# Designing a minibinder against a polymerase beta nucleotidyltransferase domain

How can a small helical protein cover an oily surface without stranding the polar groups scattered through it? This site on a polymerase beta nucleotidyltransferase domain-containing protein posed that problem, mixing aromatic and aliphatic side chains with charged residues and exposed backbone.

Target sequence: MEEIFLTKERIKILKAIIFKESAVSVNAIANHLEISKGLVSKYLNILTKRGIAKIVNGKFTITNSAFVKGIKILLNLDSIKTSIFKKYAFVKSAGLYGSCARGGNNEESDVDLWVRVSGVTEDKMASLSSMLSKKIKSVKVLFLTDEKIEKLKKEDALFYYSLAFGSIIIYGDKQDVQL

Starting 94-residue binder: GEEFEELLEEFRKLRPKMNSNNKILKKFLDKFEKAMEEFKDNNDPDPIEEVFQEFATKEFLIKLIKSGDEEELLEVIAFMQKVREFIIEFQKKQ

Modelled complex:
Amino acid sequence: MEEIFLTKERIKILKAIIFKESAVSVNAIANHLEISKGLVSKYLNILTKRGIAKIVNGKFTITNSAFVKGIKILLNLDSIKTSIFKKYAFVKSAGLYGSCARGGNNEESDVDLWVRVSGVTEDKMASLSSMLSKKIKSVKVLFLTDEKIEKLKKEDALFYYSLAFGSIIIYGDKQDVQL
Amino acid sequence: GEEFEELLEEFRKLRPKMNSNNKILKKFLDKFEKAMEEFKDNNDPDPIEEVFQEFATKEFLIKLIKSGDEEELLEVIAFMQKVREFIIEFQKKQ
Repeated sequence: MEEIFLTKERIKILKAIIFKESAVSVNAIANHLEISKGLVSKYLNILTKRGIAKIVNGKFTITNSAFVKGIKILLNLDSIKTSIFKKYAFVKSAGLYGSCARGGNNEESDVDLWVRVSGVTEDKMASLSSMLSKKIKSVKVLFLTDEKIEKLKKEDALFYYSLAFGSIIIYGDKQDVQL
Repeated sequence: GEEFEELLEEFRKLRPKMNSNNKILKKFLDKFEKAMEEFKDNNDPDPIEEVFQEFATKEFLIKLIKSGDEEELLEVIAFMQKVREFIIEFQKKQ
């Protein structure tokens, strides 16, 4: 974390590049973030020495390593503020799934959330979905009731297992997080 | 299978590289290895699912960040993803 996460400027540079699949230049990042070219260049070379980035034709690309996936996961978790769920008594638990939970996401990826609910009306779920969309770019919310979870187990076991084993739990008490 | 035994041996080689004084990390590593051994022996994924329900959580990962070396955290996350992907693929074939 020292070399990778030391300063707010370094975190800004990291966030600007790590989800990109295309090569980026020092100049493009420096101009976009309004950070000195020297600072950006120094940091991108640190990322390259650590195997997070590589240089191709004078530009930097992000590697597809397990280490990069771990960094993406931590950044994705940090970007999701879970205090919103406390305002909705019908929410039992929530989890991140899909590419964001695997650390395989890019700038165009959806943020896949499941939200386990109980005793709730459609208009209250729509209110929560609207609020999440305002706070999380490209979020897709899957509401799960106990009935829907049991149906998935029986009729779409592959998707059920992708949720059960592929999720990172972001909200809920221990008794409510097991799907 | 032989592929999962290789994964378990990879984990056993990873453990000595981790900070043994980090009690939160040690608790995870002990439970995870035991769950992996149970899967190796009987192909039952339930113990691994239970470990993930306790440790693949925002709460646990934040605690680990606060208590441990960030490089160790990234190695733990990466290995959890390897096992997670293996189990999902194994279940698709069943």

Binding effects were assessed in silico, and the structures too were computed rather than measured. Each variant was made from the best design so far, the incumbent, and compared with it. Edits were carried forward only when their variant became the incumbent. Residues belong to the binder unless marked as the target's.

## E70M + R84N

In helix 5, E70 lay against target M1, while R84 touched target F165 and G166 and hydrogen-bonded to the backbone of target F165 and S167. Predicted binding was unchanged. Methionine added target F5, whereas the shorter asparagine kept only target F165, so a gain may have offset a loss.

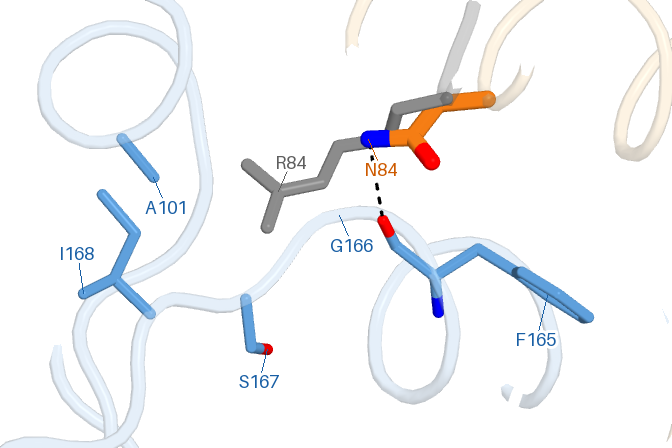
R84N near target F165, G166 and S167, with the old side chain gray, the new one orange and target residues blue. Only one of the repeated predictions is pictured each time, with dashes for its possible hydrogen bonds; a bond that most other predictions lack is treated as absent in the text.

## E6Q

E6, in helix 1, had no lasting contact with the target. Predicted affinity held steady. Glutamine made none either, suggesting that this charge mattered little to the interface.

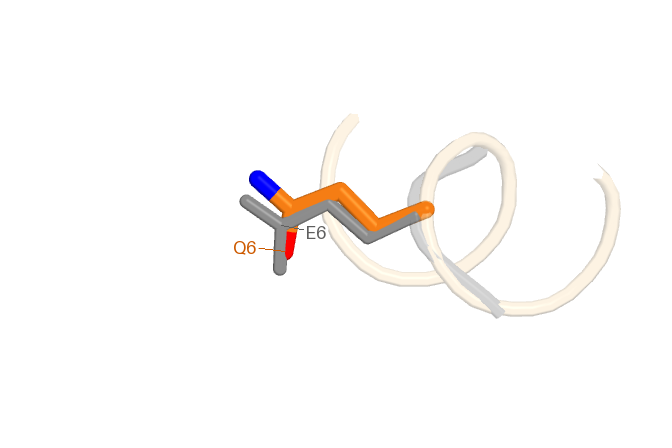
E6Q, with no target residue near enough to draw.

## E49N + K58E + L73I + L74K

E49 in helix 3 touched target F165. K58 in helix 4 hydrogen-bonded to the backbone of target L77, I80 and I169. In helix 5, L73 and L74 both met target L74, the latter also reaching target F67, G70 and I71.

The variant underperformed severely in silico, and no reliable bound arrangement emerged. Glutamate cannot replace lysine's side-chain hydrogen bonds to carbonyls, and burying lysine among hydrophobic groups is costly. Either could have contributed, but neither edit was isolated.

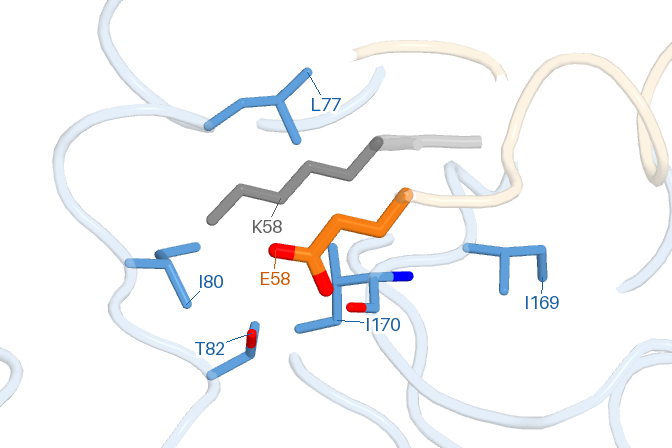
K58E laid onto the earlier design's pose, near target L77, I80 and I169.

## Q53S

Q53, in helix 3, rested against target Q178. With serine, predicted affinity rose, and the variant became the incumbent. S53 kept that partner, while R84 gained contact with target R102. A smaller side chain may have let the binder settle more comfortably.

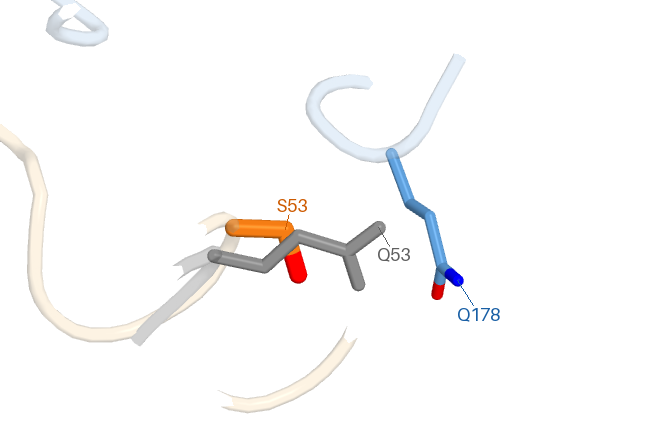
Q53S beside target Q178.

## P45N

P45, also in helix 3, sat against target F165. Replacing it reduced predicted binding. Asparagine still reached the ring, but R84 lost its contact with target R102 and a hydrogen bond to the backbone of target G166. Rigid, nonpolar proline probably suited the aromatic surface better.

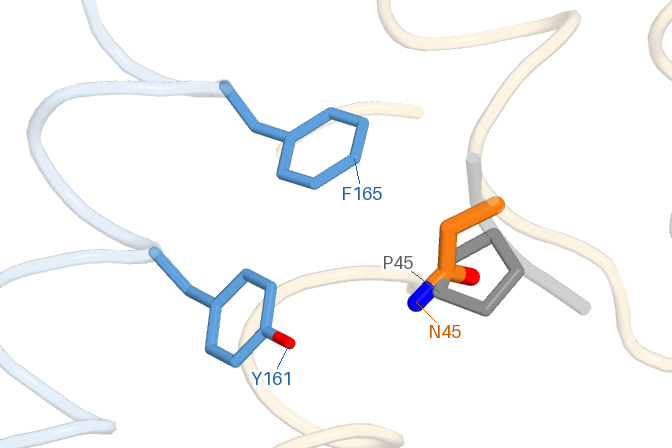
P45N near target Y161 and F165.

## P45V + K58L + L74W + I77H

P45 touched target F165, K58 bonded to the target backbone, L74 occupied the patch around target F67, and I77 in helix 5 met target L74. Predicted affinity fell sharply. The binder could not be placed with confidence, leaving no contacts to interpret. Lost hydrogen bonds, crowding by tryptophan and a buried polar histidine were all possible causes.

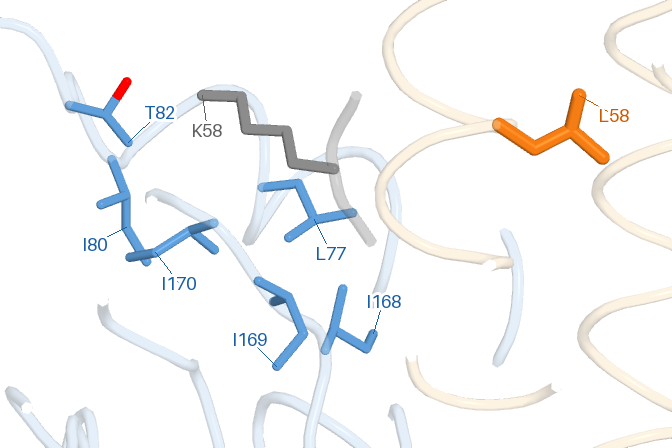
K58L laid onto the earlier design's pose, near target L77, I80 and I170.

## E49K

E49 hydrogen-bonded to target Y160 and lay against target A164 and F165. The charge reversal greatly improved predicted binding and was carried forward. Lysine kept all three partners and added target Q178. Its longer hydrocarbon stem and positive tip may have suited this spot, although the added contact hardly explained so large a gain.

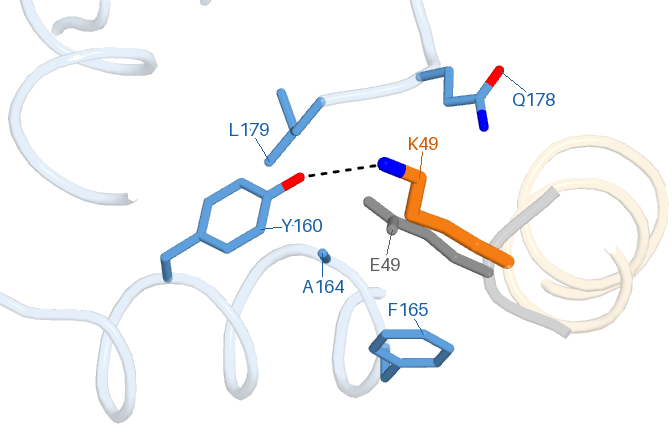
E49K among target Y160, A164, F165 and Q178.

## L74M

Binder L74 nestled against target F67, G70 and I71. This conservative edit was predicted to destabilize the complex. Methionine reached target M1 and L74 but left target I71, and E70 lost target F5. Hydrophobicity alone seemed insufficient, perhaps because a flexible, unbranched chain is costlier to hold in place.

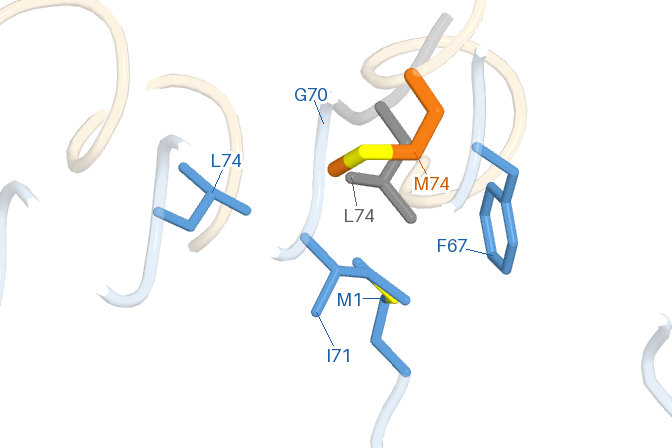
L74M near target M1, F67, G70, I71 and L74.

## Q81L + R84Q

Q81 in helix 5 touched target I73 and R102, bonding to the latter's backbone, while R84 engaged target F165 and G166. The pair outperformed the incumbent in silico and replaced it. Leucine traded the hydrogen bond for contact with target K69, and Q84 bonded to the backbone of target F165. Leucine may have suited the hydrocarbon stems of target K69 and R102, or removing arginine may have eased repulsion near them.

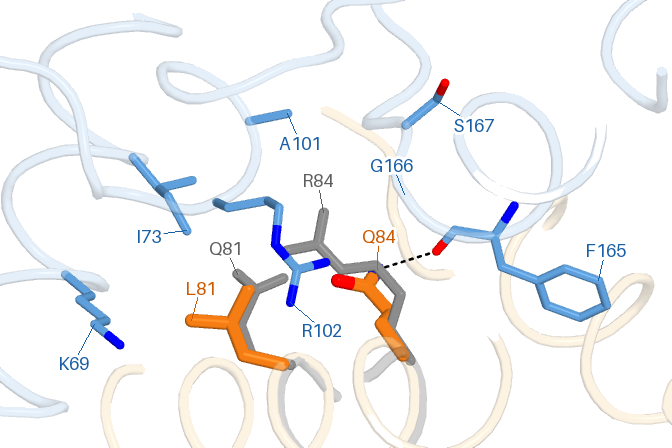
Q81L + R84Q near target K69, I73, R102 and F165.

## L81M + E85Y

L81 lay across target K69, I73 and R102, whereas E85, one helical turn away, had no steady partner. Predicted binding was greatly reduced. Methionine retained only target I73, tyrosine found no lasting contact, and L73 and E75 lost target L74 and F67, respectively. Poorer packing or the loss of a negative charge near basic target residues could have been responsible.

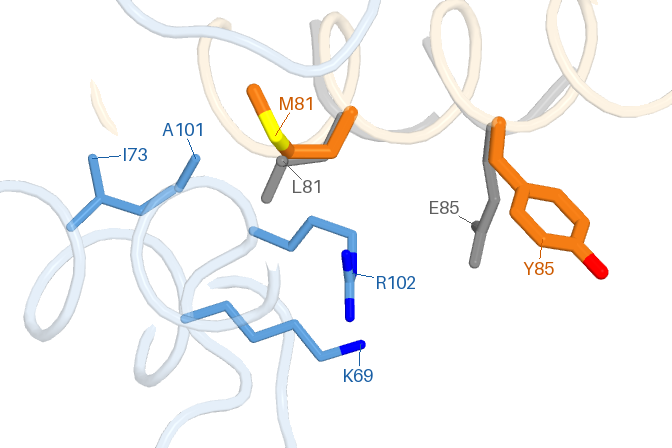
L81M + E85Y near target K69, I73 and R102.

## E2P + I48L + S53G + Q84Y

E2 in helix 1 had no steady partner. I48 in helix 3 touched target F165, S53 met target Q178, and Q84 bonded to the backbone of target F165. Predicted affinity rose, and all four edits were kept.

Y84 lost that bond but spread across target R102, S162, F165 and G166. L48 kept target F165, P2 remained unengaged, and G53 only grazed the target, while E50 gained a backbone hydrogen bond to target Q178. Broader aromatic packing and a closer approach of helix 3 were plausible contributors that could not be separated.

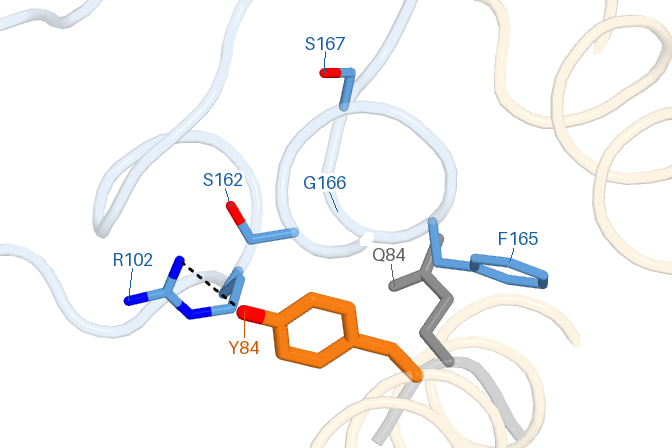
Q84Y among target R102, S162, F165 and G166.

## I62F + L74F

I62 in helix 4 made no persistent contact, and L74 now touched target M1, F67 and G70. Together the edits were predicted to stabilize the complex, giving a new incumbent. F62 reached target L74, L77 and D78, while F74 added target I71 and L74. The rings probably covered this hydrophobic helix more fully, though neither was tested alone.

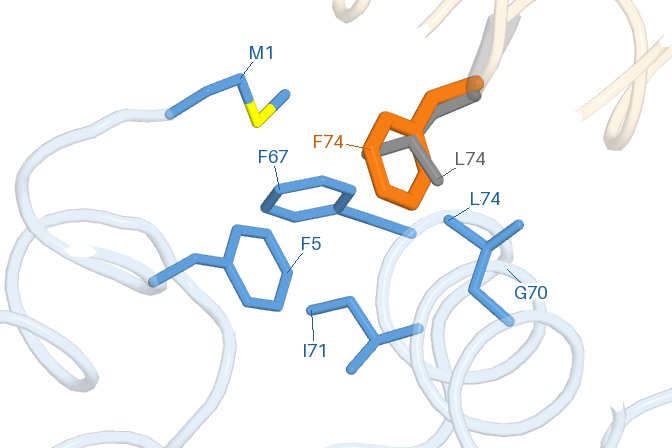
L74F near target M1, F67, G70, I71 and L74.

## E54Q + Q91V

E54 in helix 3 formed a salt bridge with target K174, and Q91 in helix 5 touched target Y161. The variant matched the incumbent in silico. Q54 gave up the bridge, while valine added target A157 and L158. The changes may have cancelled, or each may have mattered little.

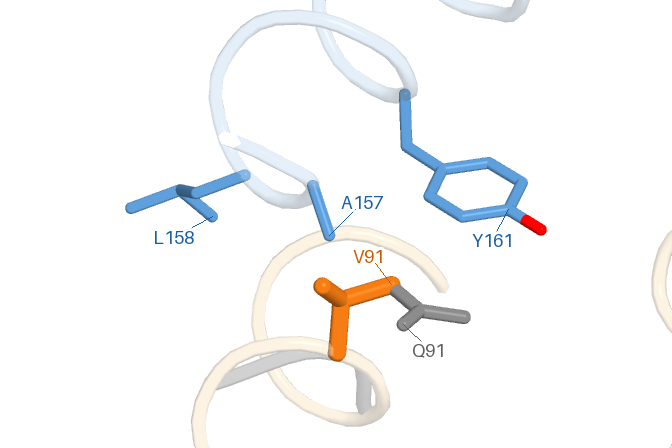
Q91V near target A157, L158 and Y161.

## A56M + K58W + L73M + Q91Y

Loop residue A56 and K58 both paired backbone to backbone with target I169, and K58 also bonded to target L77 and I80. L73 met target L74, and Q91 met target Y161. Predicted binding stayed about the same.

The backbone pairing survived, and positions 73 and 91 kept their partners. M56 added target I168 and W58 lay against target L74 and L77, but lysine's other hydrogen bonds and F62's contacts disappeared. New packing apparently just replaced what was lost.

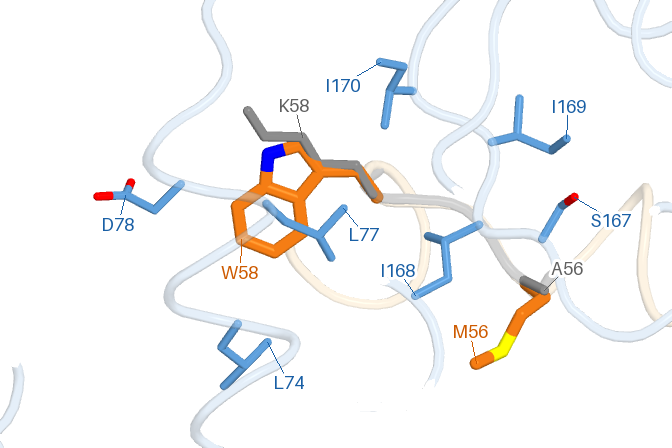
A56M + K58W near target L74, L77, I168 and I169.

## L48I + K49M + F74L + I88T

L48 touched target F165, K49 bonded to target Y160, F74 covered the patch around target F67, and I88 in helix 5 met target L158 and S162. The combination underperformed in silico. M49 lacked the hydrogen bond, L74 covered less of the patch, and T88 merely brushed target F165. P45 also lost its contacts, so the cost may have been spread across the interface.

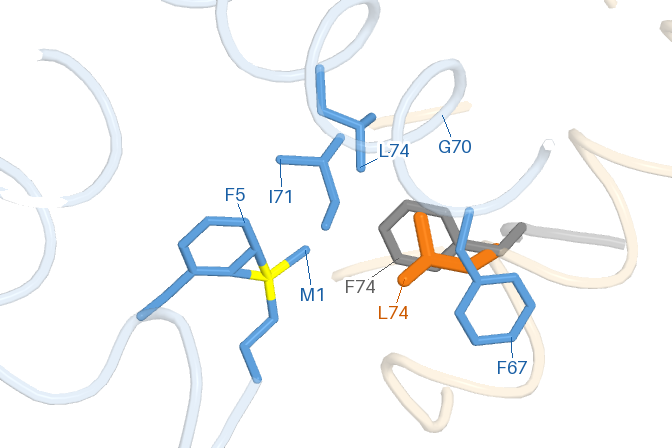
F74L near target M1, F67, G70, I71 and L74.

## A78I + Q91L

A78 in helix 5 scarcely reached target A66, and Q91 rested on target Y161. There was no clear shift in predicted affinity. Isoleucine engaged target A66, leucine kept target Y161, and D46 gained a salt bridge with target K153. However, F62 and I65 lost target L74, possibly offsetting those gains.

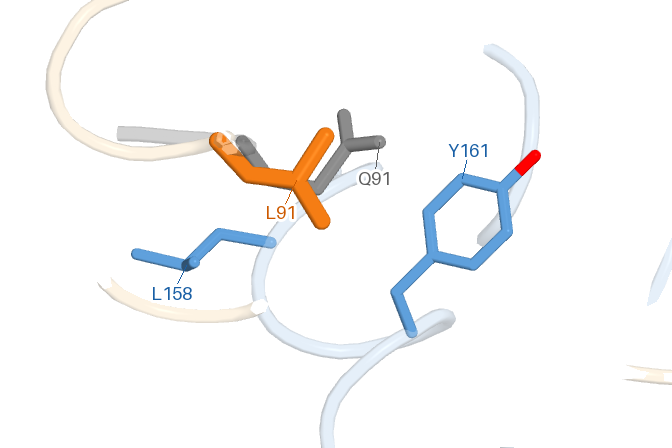
Q91L beside target L158 and Y161.

## E5D + E50D + G53A + Q91V

E5 in helix 1 had no steady partner, E50 touched and bonded to target Q178, G53 skimmed that same residue, and Q91 met target Y161. Predicted binding was unchanged. D5 remained unengaged, D50 largely withdrew from target Q178 as A53 settled against it, and V91 added target A157 and L158. This looked like an even exchange.

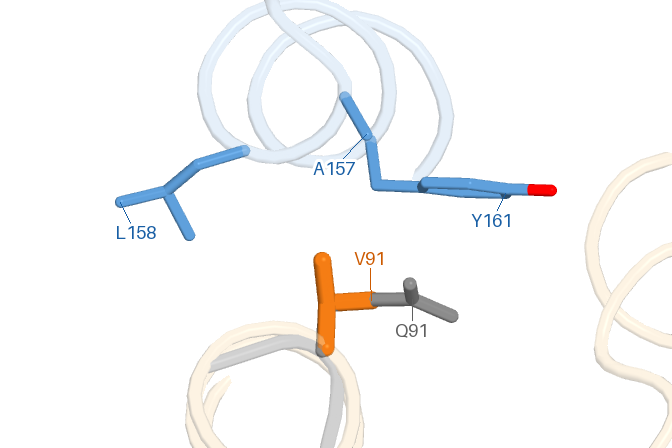
Q91V near target A157, L158 and Y161.

## The final design and what the target favored

The best design arose from the I62F + L74F variant and differed from the start by E2P + I48L + E49K + Q53G + I62F + L74F + Q81L + R84Y. It far outperformed the starting binder in silico, with a confidently predicted interface.

Final sequence: GPEFEELLEEFRKLRPKMNSNNKILKKFLDKFEKAMEEFKDNNDPDPLKEVFGEFATKEFLFKLIKSGDEEELFEVIAFMLKVYEFIIEFQKKQ

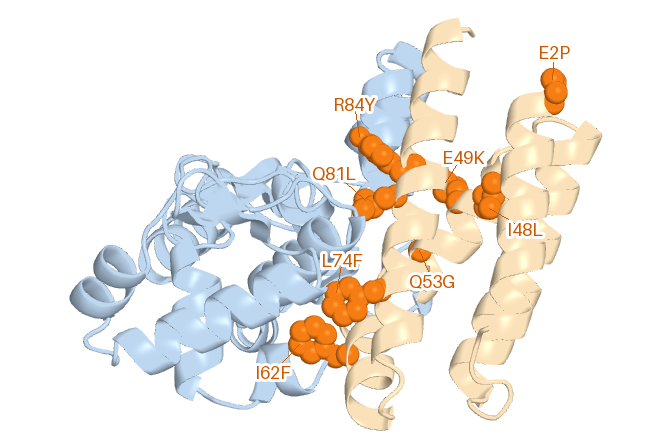
The final complex, with the target pale blue, the binder pale orange and side chains changed from the start as orange spheres.

The predictions favored covering two hydrophobic regions. Around target F165, the binder used nonpolar P45, L48, F52 and I87 with aromatic Y84, and I88 alongside. Along the target helix from F67 to L77, it used phenylalanines at 62 and 74, supported by aliphatic I65, L73, I77 and L81. Several of these arrived in combinations, so their individual worth remained uncertain.

Among polar contacts, lysine at 49, bonded to target Y160, had the clearest support. Positions 56 and 58 supplied backbone hydrogen bonds to target I169 that tolerated different side chains. A small residue was favored at 53, whereas position 91 accepted varied side chains without evident gain.

The predictions argued against asparagine at 45 and methionine at 74. Less directly, they warned against combinations that put a charge at 74, a negative charge at 58, tryptophan at 74 with histidine at 77, or methionine at 81 with tyrosine at 85. They favored added packing that left most existing contacts in place.